The target was phosphoribosyl-ATP diphosphatase from Alphaproteobacteria, an enzyme of histidine biosynthesis. Its site was a mostly helical surface, with an acidic patch at one end, aromatic side chains in the middle and a polar edge at the other.

Target sequence: MSKDWVKDINEMQSKYQTHDWIKNADLNQLRAFLRFRVDFLEEELTETRNAQKVIDSEEIVDGLVDLCVVAIGTLDAFGVDPYKAWDSVLEANMAKEPGVKEGRPNPLGLPDLMKPEGWTAPSHEGNHGILPKLKGE

Starting 69-residue minibinder: SAKERRQIRWERMFYFDLILPSEVRIRQLRKELKTAGGERREDILDEIARAQEIKAEAEREFAELEALR

Structure prediction before any mutation:
Amino acid sequence: MSKDWVKDINEMQSKYQTHDWIKNADLNQLRAFLRFRVDFLEEELTETRNAQKVIDSEEIVDGLVDLCVVAIGTLDAFGVDPYKAWDSVLEANMAKEPGVKEGRPNPLGLPDLMKPEGWTAPSHEGNHGILPKLKGE
Amino acid sequence: SAKERRQIRWERMFYFDLILPSEVRIRQLRKELKTAGGERREDILDEIARAQEIKAEAEREFAELEALR
């Protein structure tokens, strides 16, 4: 129905009061929640890999979508702004320019992706939500 | 099958996401209980019992699903 996955997942997690109970969770509960979510992603990726080996189209689509849902949901649950995180990555990737790499033959004149001058990898500084608290000392 | 493993994975998440919130809810209610009296106190005790039942059932279901993983 909606084309905005971040909004959809935020609304779904709000319906289940996820943000509310996370605010009241202790450190061990937050660590357990993150671990479960990361373990879920690992299992889903493994199943997607298995589907890829045999080209099971249904399972490939299901797996990739499930990875997105849980990844976005985890960012959202920990108070990371997924739009800001997405934009940072997209900007870095879109800043790569087509071009001809120096010292490499390009007889067809086809563009290569080049890192522009001053390009930096994405940064999520200032957008870690409550994740730093999980280091807890 | 892959379909069955996916079903089990999502069901494990469903029950895990009942266990942790129930623990948080119980902790909150016990904190409120320290200063509650009268009818409010009895209401809080009933809510704790309900949350404990949800947690216990979710723990049983989660354990069964973990054995299938």

The binder laid its first helix along this site, from the target's Glu59 and Asp62, past Phe40 and Phe36, to Trp21 and Asn24. All structures and binding changes described here came from computation, and none was checked by experiment.

## Design 1: W10H/P21V

W10H/P21V was expected to hurt binding. The binder's Trp10 had packed against the target's Phe40, Asp66 and Val70 and hydrogen-bonded to Asp66. Histidine kept only the hydrogen bond. Binder position 21 moved from the target's Trp21 to Tyr16, and the binder's Asp17 lost its salt bridge to Arg37. The smaller ring plausibly left hydrophobic surface uncovered, though either substitution could have contributed. The starting design remained the running best.

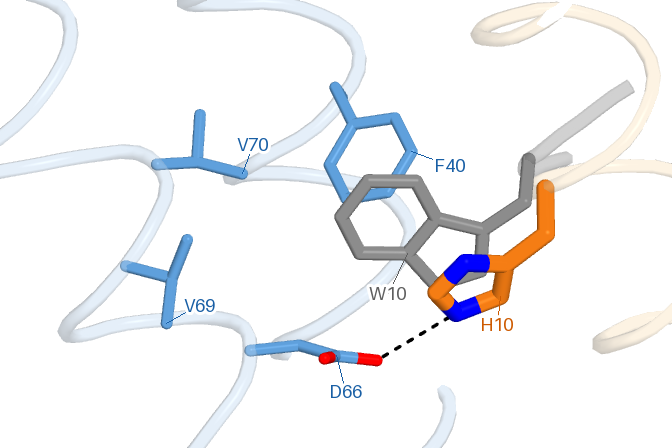
W10H beside the target's Phe40, Asp66, Val69 and Val70, with the old side chain in gray, the new one in orange and target residues in blue. These views use one predicted model apiece and draw its polar contacts as dashes; the text goes by what most predictions agree on, which may be fewer bonds.

## Design 2: R9N/M13Y

Computed binding went down sharply with R9N/M13Y, and no reliable complex emerged. The binder's Arg9 had paired with the target's Glu43 and Glu44, while Met13 had nestled among Phe36, Arg37, Phe40 and Val70. Asparagine lacks arginine's charge and reach, and tyrosine is bulkier and stiffer than methionine, so either might have disrupted the fit.

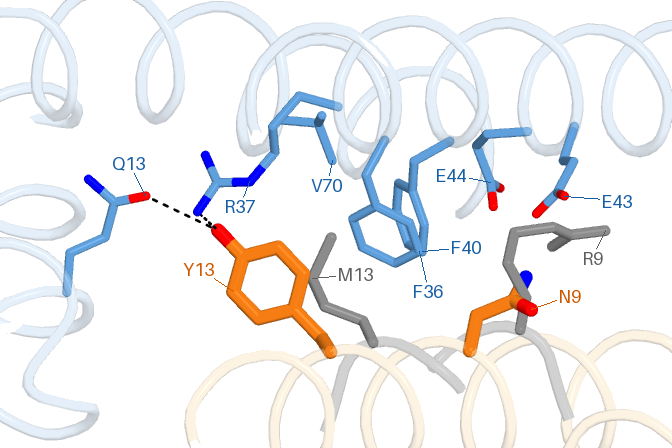
R9N/M13Y with target residues including Phe36, Arg37, Phe40, Glu43 and Glu44.

## Design 3: Q28M

Q28M was predicted to boost binding. Near the far end of the first helix, the binder's Gln28 had both packed against and hydrogen-bonded to the target's Asn24. Methionine retained just the packing. A hydrogen bond at an exposed edge competes with water and may be worth little, but the contacts did not explain the gain. This design became the running best.

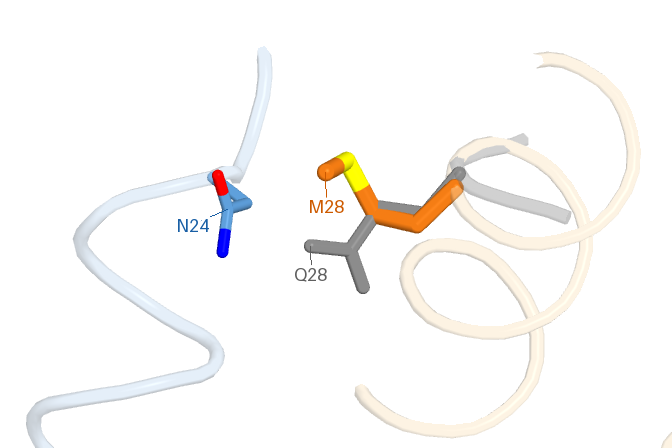
Q28M next to the target's Asn24.

## Design 4: W10I/F16Y

W10I/F16Y was computed to be strongly unfavorable, leaving no trustworthy binding pose. Isoleucine could supply neither the broad ring of the binder's Trp10 nor its hydrogen bond to the target's Asp66. Tyrosine added a hydroxyl where the binder's Phe16 had met the nonpolar Ala32, Phe33 and Phe36 of the target. Both were plausible costs.

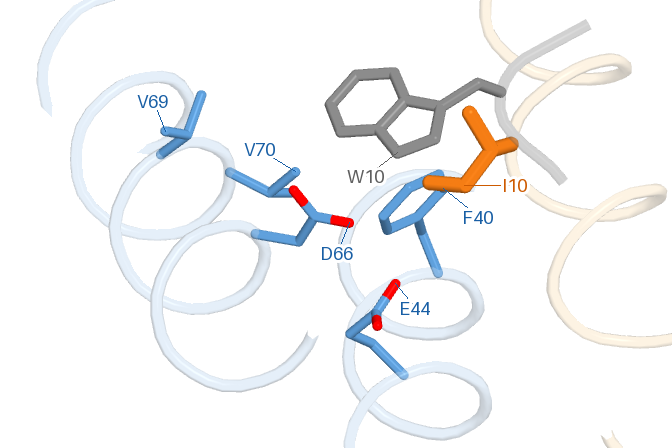
W10I, with the variant laid onto the earlier design's pose, near the target's Phe40, Glu44, Asp66, Val69 and Val70.

## Design 5: R27Q

R27Q left computed binding essentially unchanged. The binder's Arg27 had formed a salt bridge with the target's Asp26 and hydrogen bonds to Gln29 and the Asn24 backbone. Glutamine hydrogen-bonded to Asp26 and Gln29, suggesting that a neutral polar group served this edge about as well as a charge. Design 3 stayed the running best.

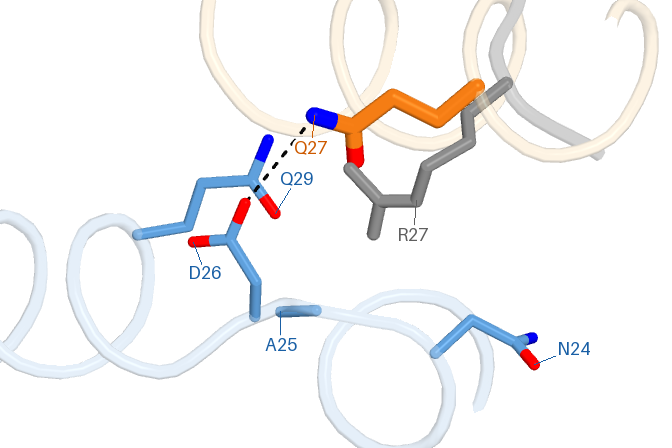
R27Q among the target's Asn24, Ala25, Asp26 and Gln29.

## Design 6: R9K/R27A

R9K/R27A was predicted to diminish binding greatly, and the binder could not be placed with confidence. In the running best, its Arg9 had rested on the target's Phe40 and bridged Glu43, Glu44 and Glu47. Lysine keeps the charge but lacks the flat guanidinium group that readily engages several carboxylates. Alanine also removed the polar side chain at binder position 27, so the two effects could not be separated.

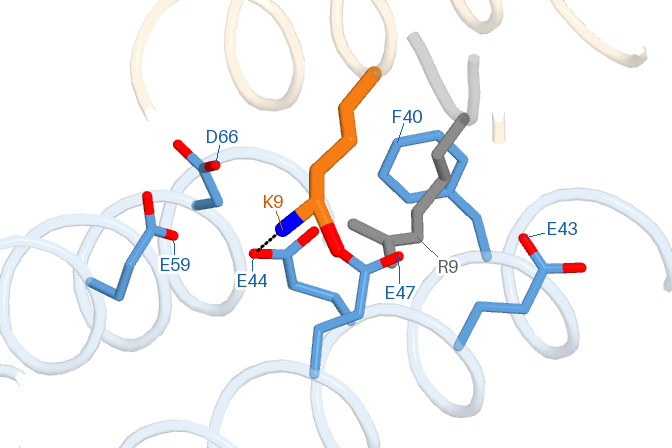
R9K with target residues including Phe40, Glu43, Glu44 and Glu47.

## Design 7: V24L

On its own, V24L was expected to hurt binding severely. The binder's Val24 had sat against the target's Asn24 and Ala25, whereas the leucine variant yielded no dependable pose. Both residues are hydrophobic, so the likely problem was shape: leucine reaches farther and may have crowded this spot.

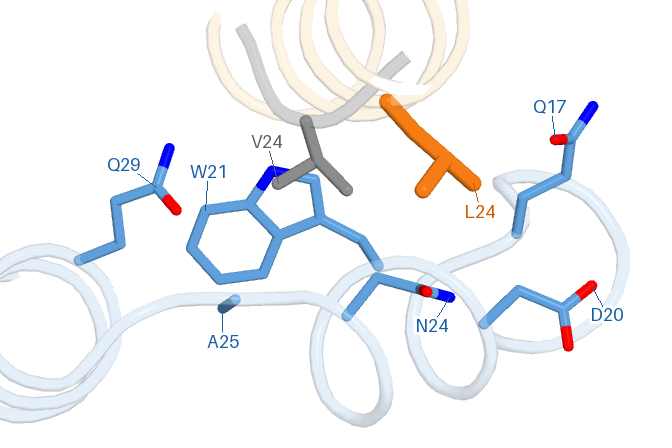
V24L near the target's Gln17, Asp20, Trp21, Asn24, Ala25 and Gln29.

## Design 8: R12Q/F16L

With R12Q/F16L, computed binding fell steeply and no convincing complex formed. Glutamine removed the charge through which the binder's Arg12 had paired with the target's Glu43. Leucine removed the ring that binder position 16 had presented to Ala32, Phe33 and Phe36. Either loss may have mattered.

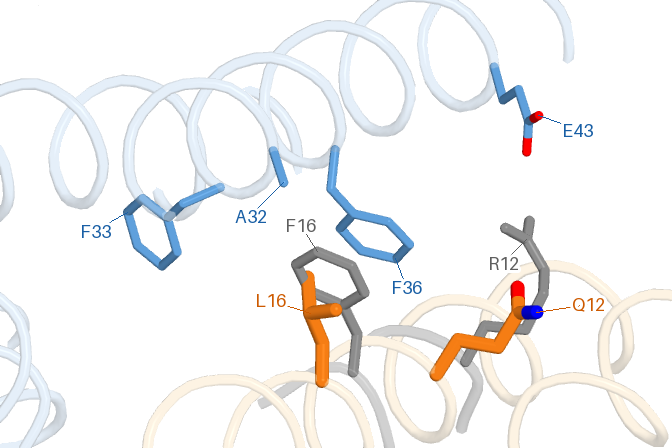
R12Q/F16L facing the target's Ala32, Phe33, Phe36 and Glu43.

## Design 9: F14H/R27Q

F14H/R27Q was computed to be favorable. Neither phenylalanine nor histidine at binder position 14 touched the target consistently, and the binder's Gln27 kept only the hydrogen bond to Gln29. Farther away, the binder's Lys3 gained salt bridges to the target's Glu58 and Asp62. R27Q alone had been neutral, hinting at an indirect effect of F14H or of the combination, though local contacts gave no explanation. Both substitutions entered the running best.

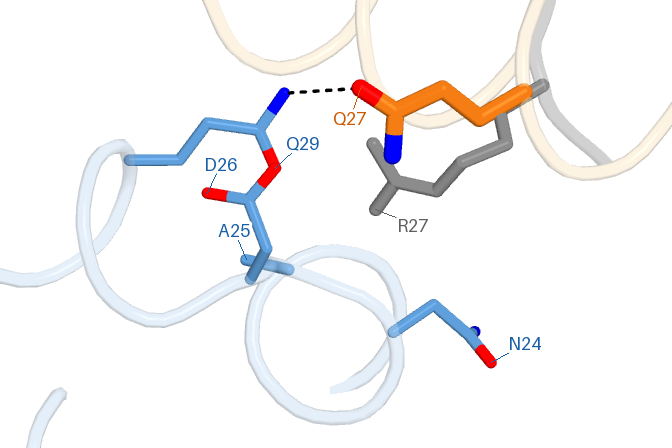
R27Q with the target's Asn24, Ala25, Asp26 and Gln29.

## Design 10: P21A/R69K

Computed binding went up with P21A/R69K. The binder's Ala21 packed against the target's Trp21 as proline had, and Lys69, in the binder's tail, preserved the salt bridge to Glu43. The binder's Arg6, Trp10 and His14 gained packing on the target's Asp66, Val69 and Tyr16, respectively, while Arg9 and Met13 lost some. Replacing a mid-helix proline may have let the helix settle better, but neither substitution was tested alone. Both were carried forward.

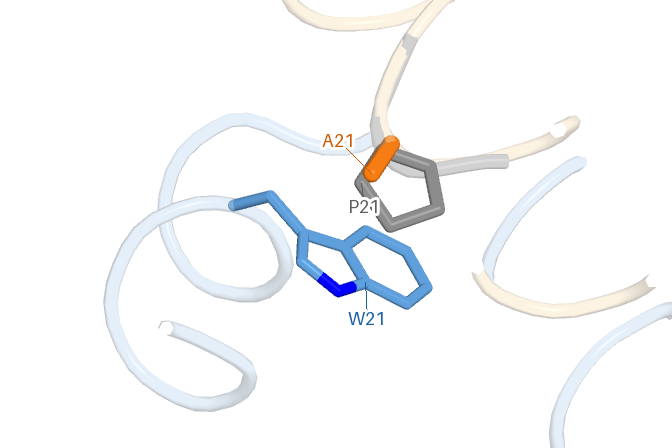
P21A against the target's Trp21.

## Design 11: L20K/V24L

L20K/V24L was predicted to diminish binding substantially. The binder's Leu20 had touched the target's Trp21, Gln29 and Phe33, but lysine reached only Trp21. The binder's Leu24 left the target's Trp21 and Ala25 for Gln17 and Asp20, and its distant Lys3 lost salt bridges, suggesting a shifted helix. V24L had already been damaging alone, so the cost of the lysine remained uncertain.

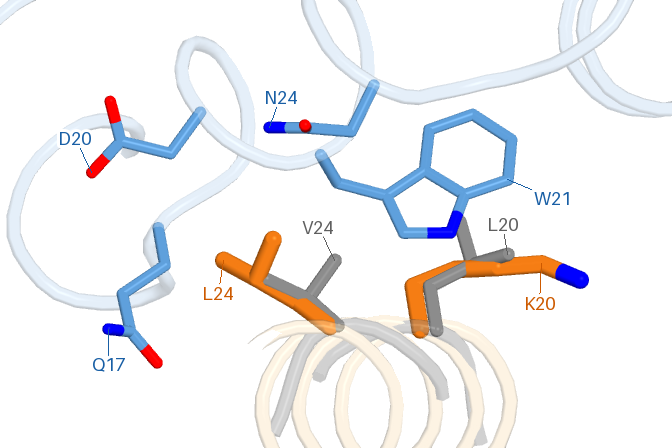
L20K/V24L, with the old binder laid onto the new pose, near the target's Gln17, Asp20, Trp21 and Asn24.

## Design 12: A21R/E23G

A21R/E23G was expected neither to help nor to hurt. The binder's Arg21 kept the contact with the target's Trp21 and added hydrogen bonds to Gln17 and the Tyr16 backbone. Glycine gave up the hydrogen bond from the binder's Glu23 to the target's Gln29. These changes may have cancelled, or both may have been minor. Design 10 remained the running best.

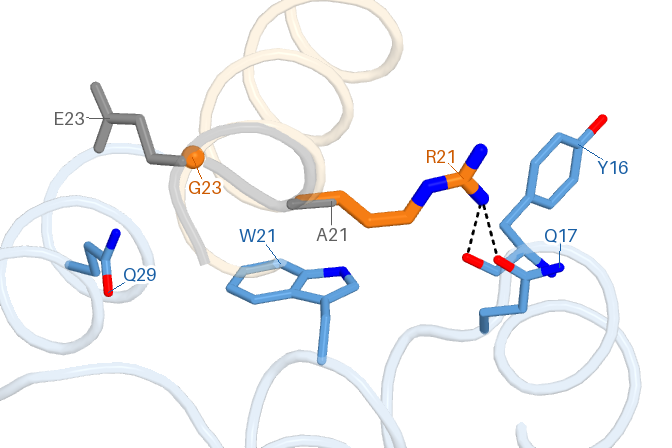
A21R/E23G with the target's Tyr16, Gln17, Trp21 and Gln29.

## Design 13: K3H/E23Q

Computed binding held steady with K3H/E23Q, and the pair was not kept. The binder's His3 still packed on the target's Glu58, but a hydrogen bond to Glu59 replaced lysine's salt bridges with Glu58, Glu59 and Asp62. The binder's Gln23 maintained the hydrogen bond to Gln29. Charge therefore appeared dispensable at these peripheral positions.

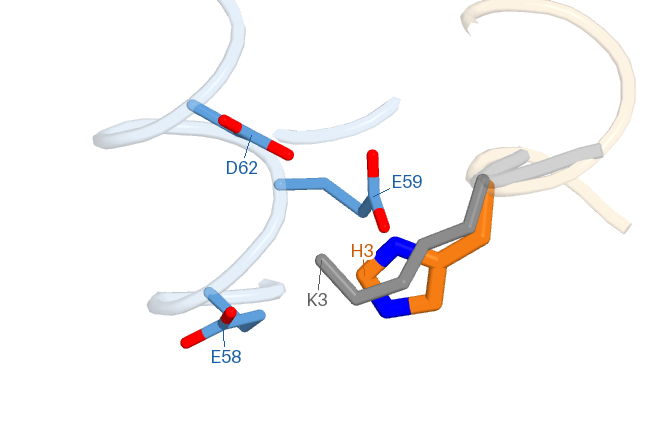
K3H near the target's Glu58, Glu59 and Asp62.

## Design 14: V24A/Q27R

V24A/Q27R was computed to be unfavorable. Alanine at binder position 24 touched the target's Asn24 but lost Trp21 and Ala25, and the binder's Met28 slipped off Asn24. The binder's Arg27 recovered its salt bridge to Asp26. Since arginine and glutamine had been about equivalent in design 5, the lost valine packing was the likelier cause.

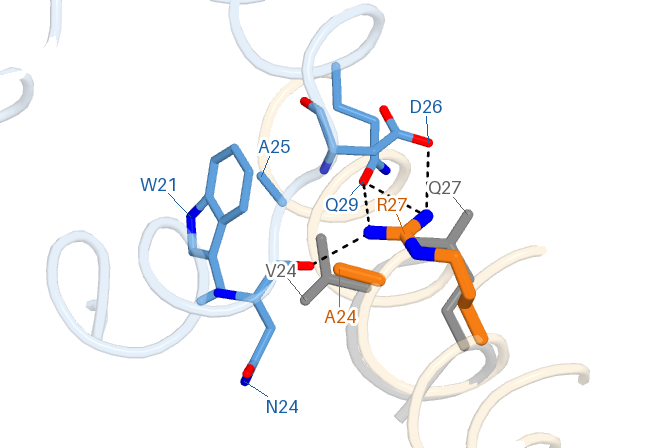
V24A/Q27R among the target's Trp21, Asn24, Ala25, Asp26 and Gln29.

## Design 15: M13D

M13D was expected to hurt binding. The binder's Met13 had packed against the target's Phe36, Arg37 and Phe40. Aspartate still touched both rings and formed a salt bridge with Arg37. Stripping water from a carboxylate between aromatic side chains probably cost more than the new ion pair returned.

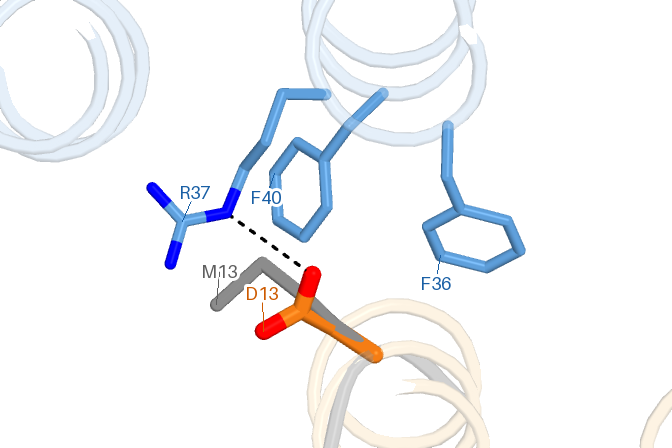
M13D beside the target's Phe36, Arg37 and Phe40.

## Design 16: D17L/V24S

Computed binding dropped a long way with D17L/V24S. The binder's Asp17 had paired with the target's Arg37 and touched Trp21 and Phe33, of which leucine retained only Phe33. The binder's Ser24 merely grazed the target, and Gln27 lost its hydrogen bond to Gln29. Both the missing charge and the weakened packing could have contributed.

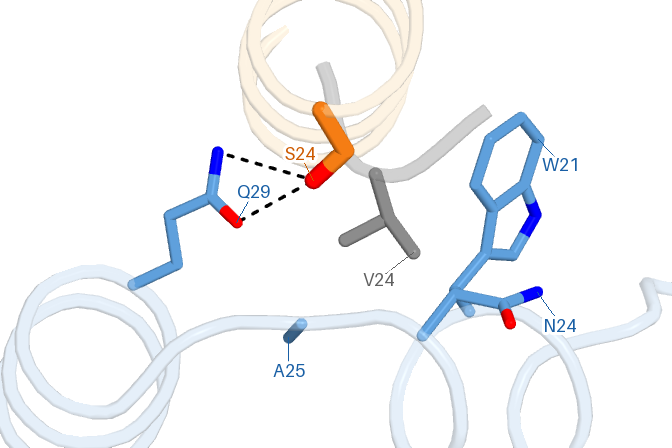
V24S near the target's Trp21, Asn24, Ala25 and Gln29.

## Design 17: A21M/M28R

A21M/M28R made little difference to computed binding and was not adopted. The binder's Met21 added packing on the target's Gln17 alongside Trp21, while Arg28 lay against Asn24 as methionine had. Both positions seemed to have room for long, flexible side chains.

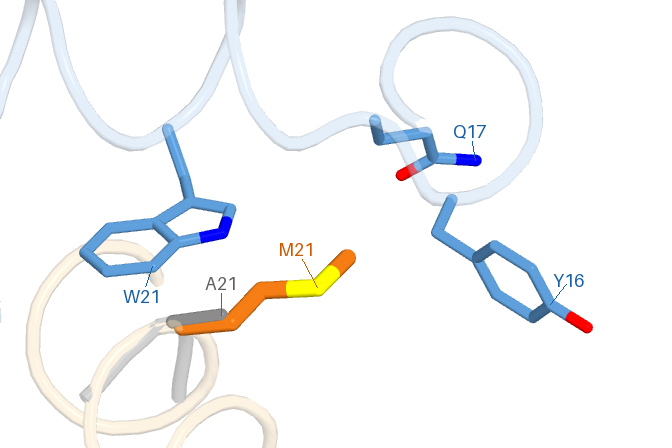
A21M with the target's Tyr16, Gln17 and Trp21.

## The resulting binder

The overall best was design 10, carrying F14H/P21A/R27Q/Q28M/R69K. It was predicted to bind far better than the starting design, with a confidently modelled interface.

Final sequence: SAKERRQIRWERMHYFDLILASEVRIQMLRKELKTAGGERREDILDEIARAQEIKAEAEREFAELEALK

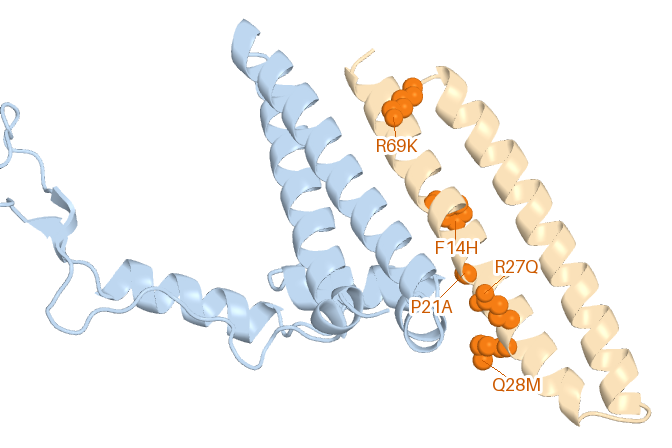
The whole final complex, with the target in pale blue, the binder in pale orange and side chains that differ from the start as orange spheres.

## What this target wants

The predictions favored a helix that matched each region of the site. At the acidic end, the binder's Arg5, Arg6, Arg9 and Arg12 met the target's carboxylates. In the middle, the binder's Trp10 covered Phe40 and Val70 while hydrogen-bonding to Asp66, Met13 and Phe16 packed around Phe36, and Asp17 paired with Arg37. Toward the far end, the binder's Leu20 and compact Val24 fitted against the target's Trp21 and its neighbors.

The clearest things to avoid were aspartate at binder position 13 and leucine at 24, each unfavorable alone. Every design that replaced the binder's Arg9, Trp10, Arg12, Phe16, Asp17 or Leu20, or shrank Val24, also lost computed binding, although that evidence came from paired substitutions.

The edges were more forgiving. The predictions favored methionine over glutamine at binder position 28, accepted glutamine or arginine at 27, and tolerated variation at 3 and 23. Alanine, arginine and methionine all appeared workable at 21, leaving these outer positions as the most promising places to vary.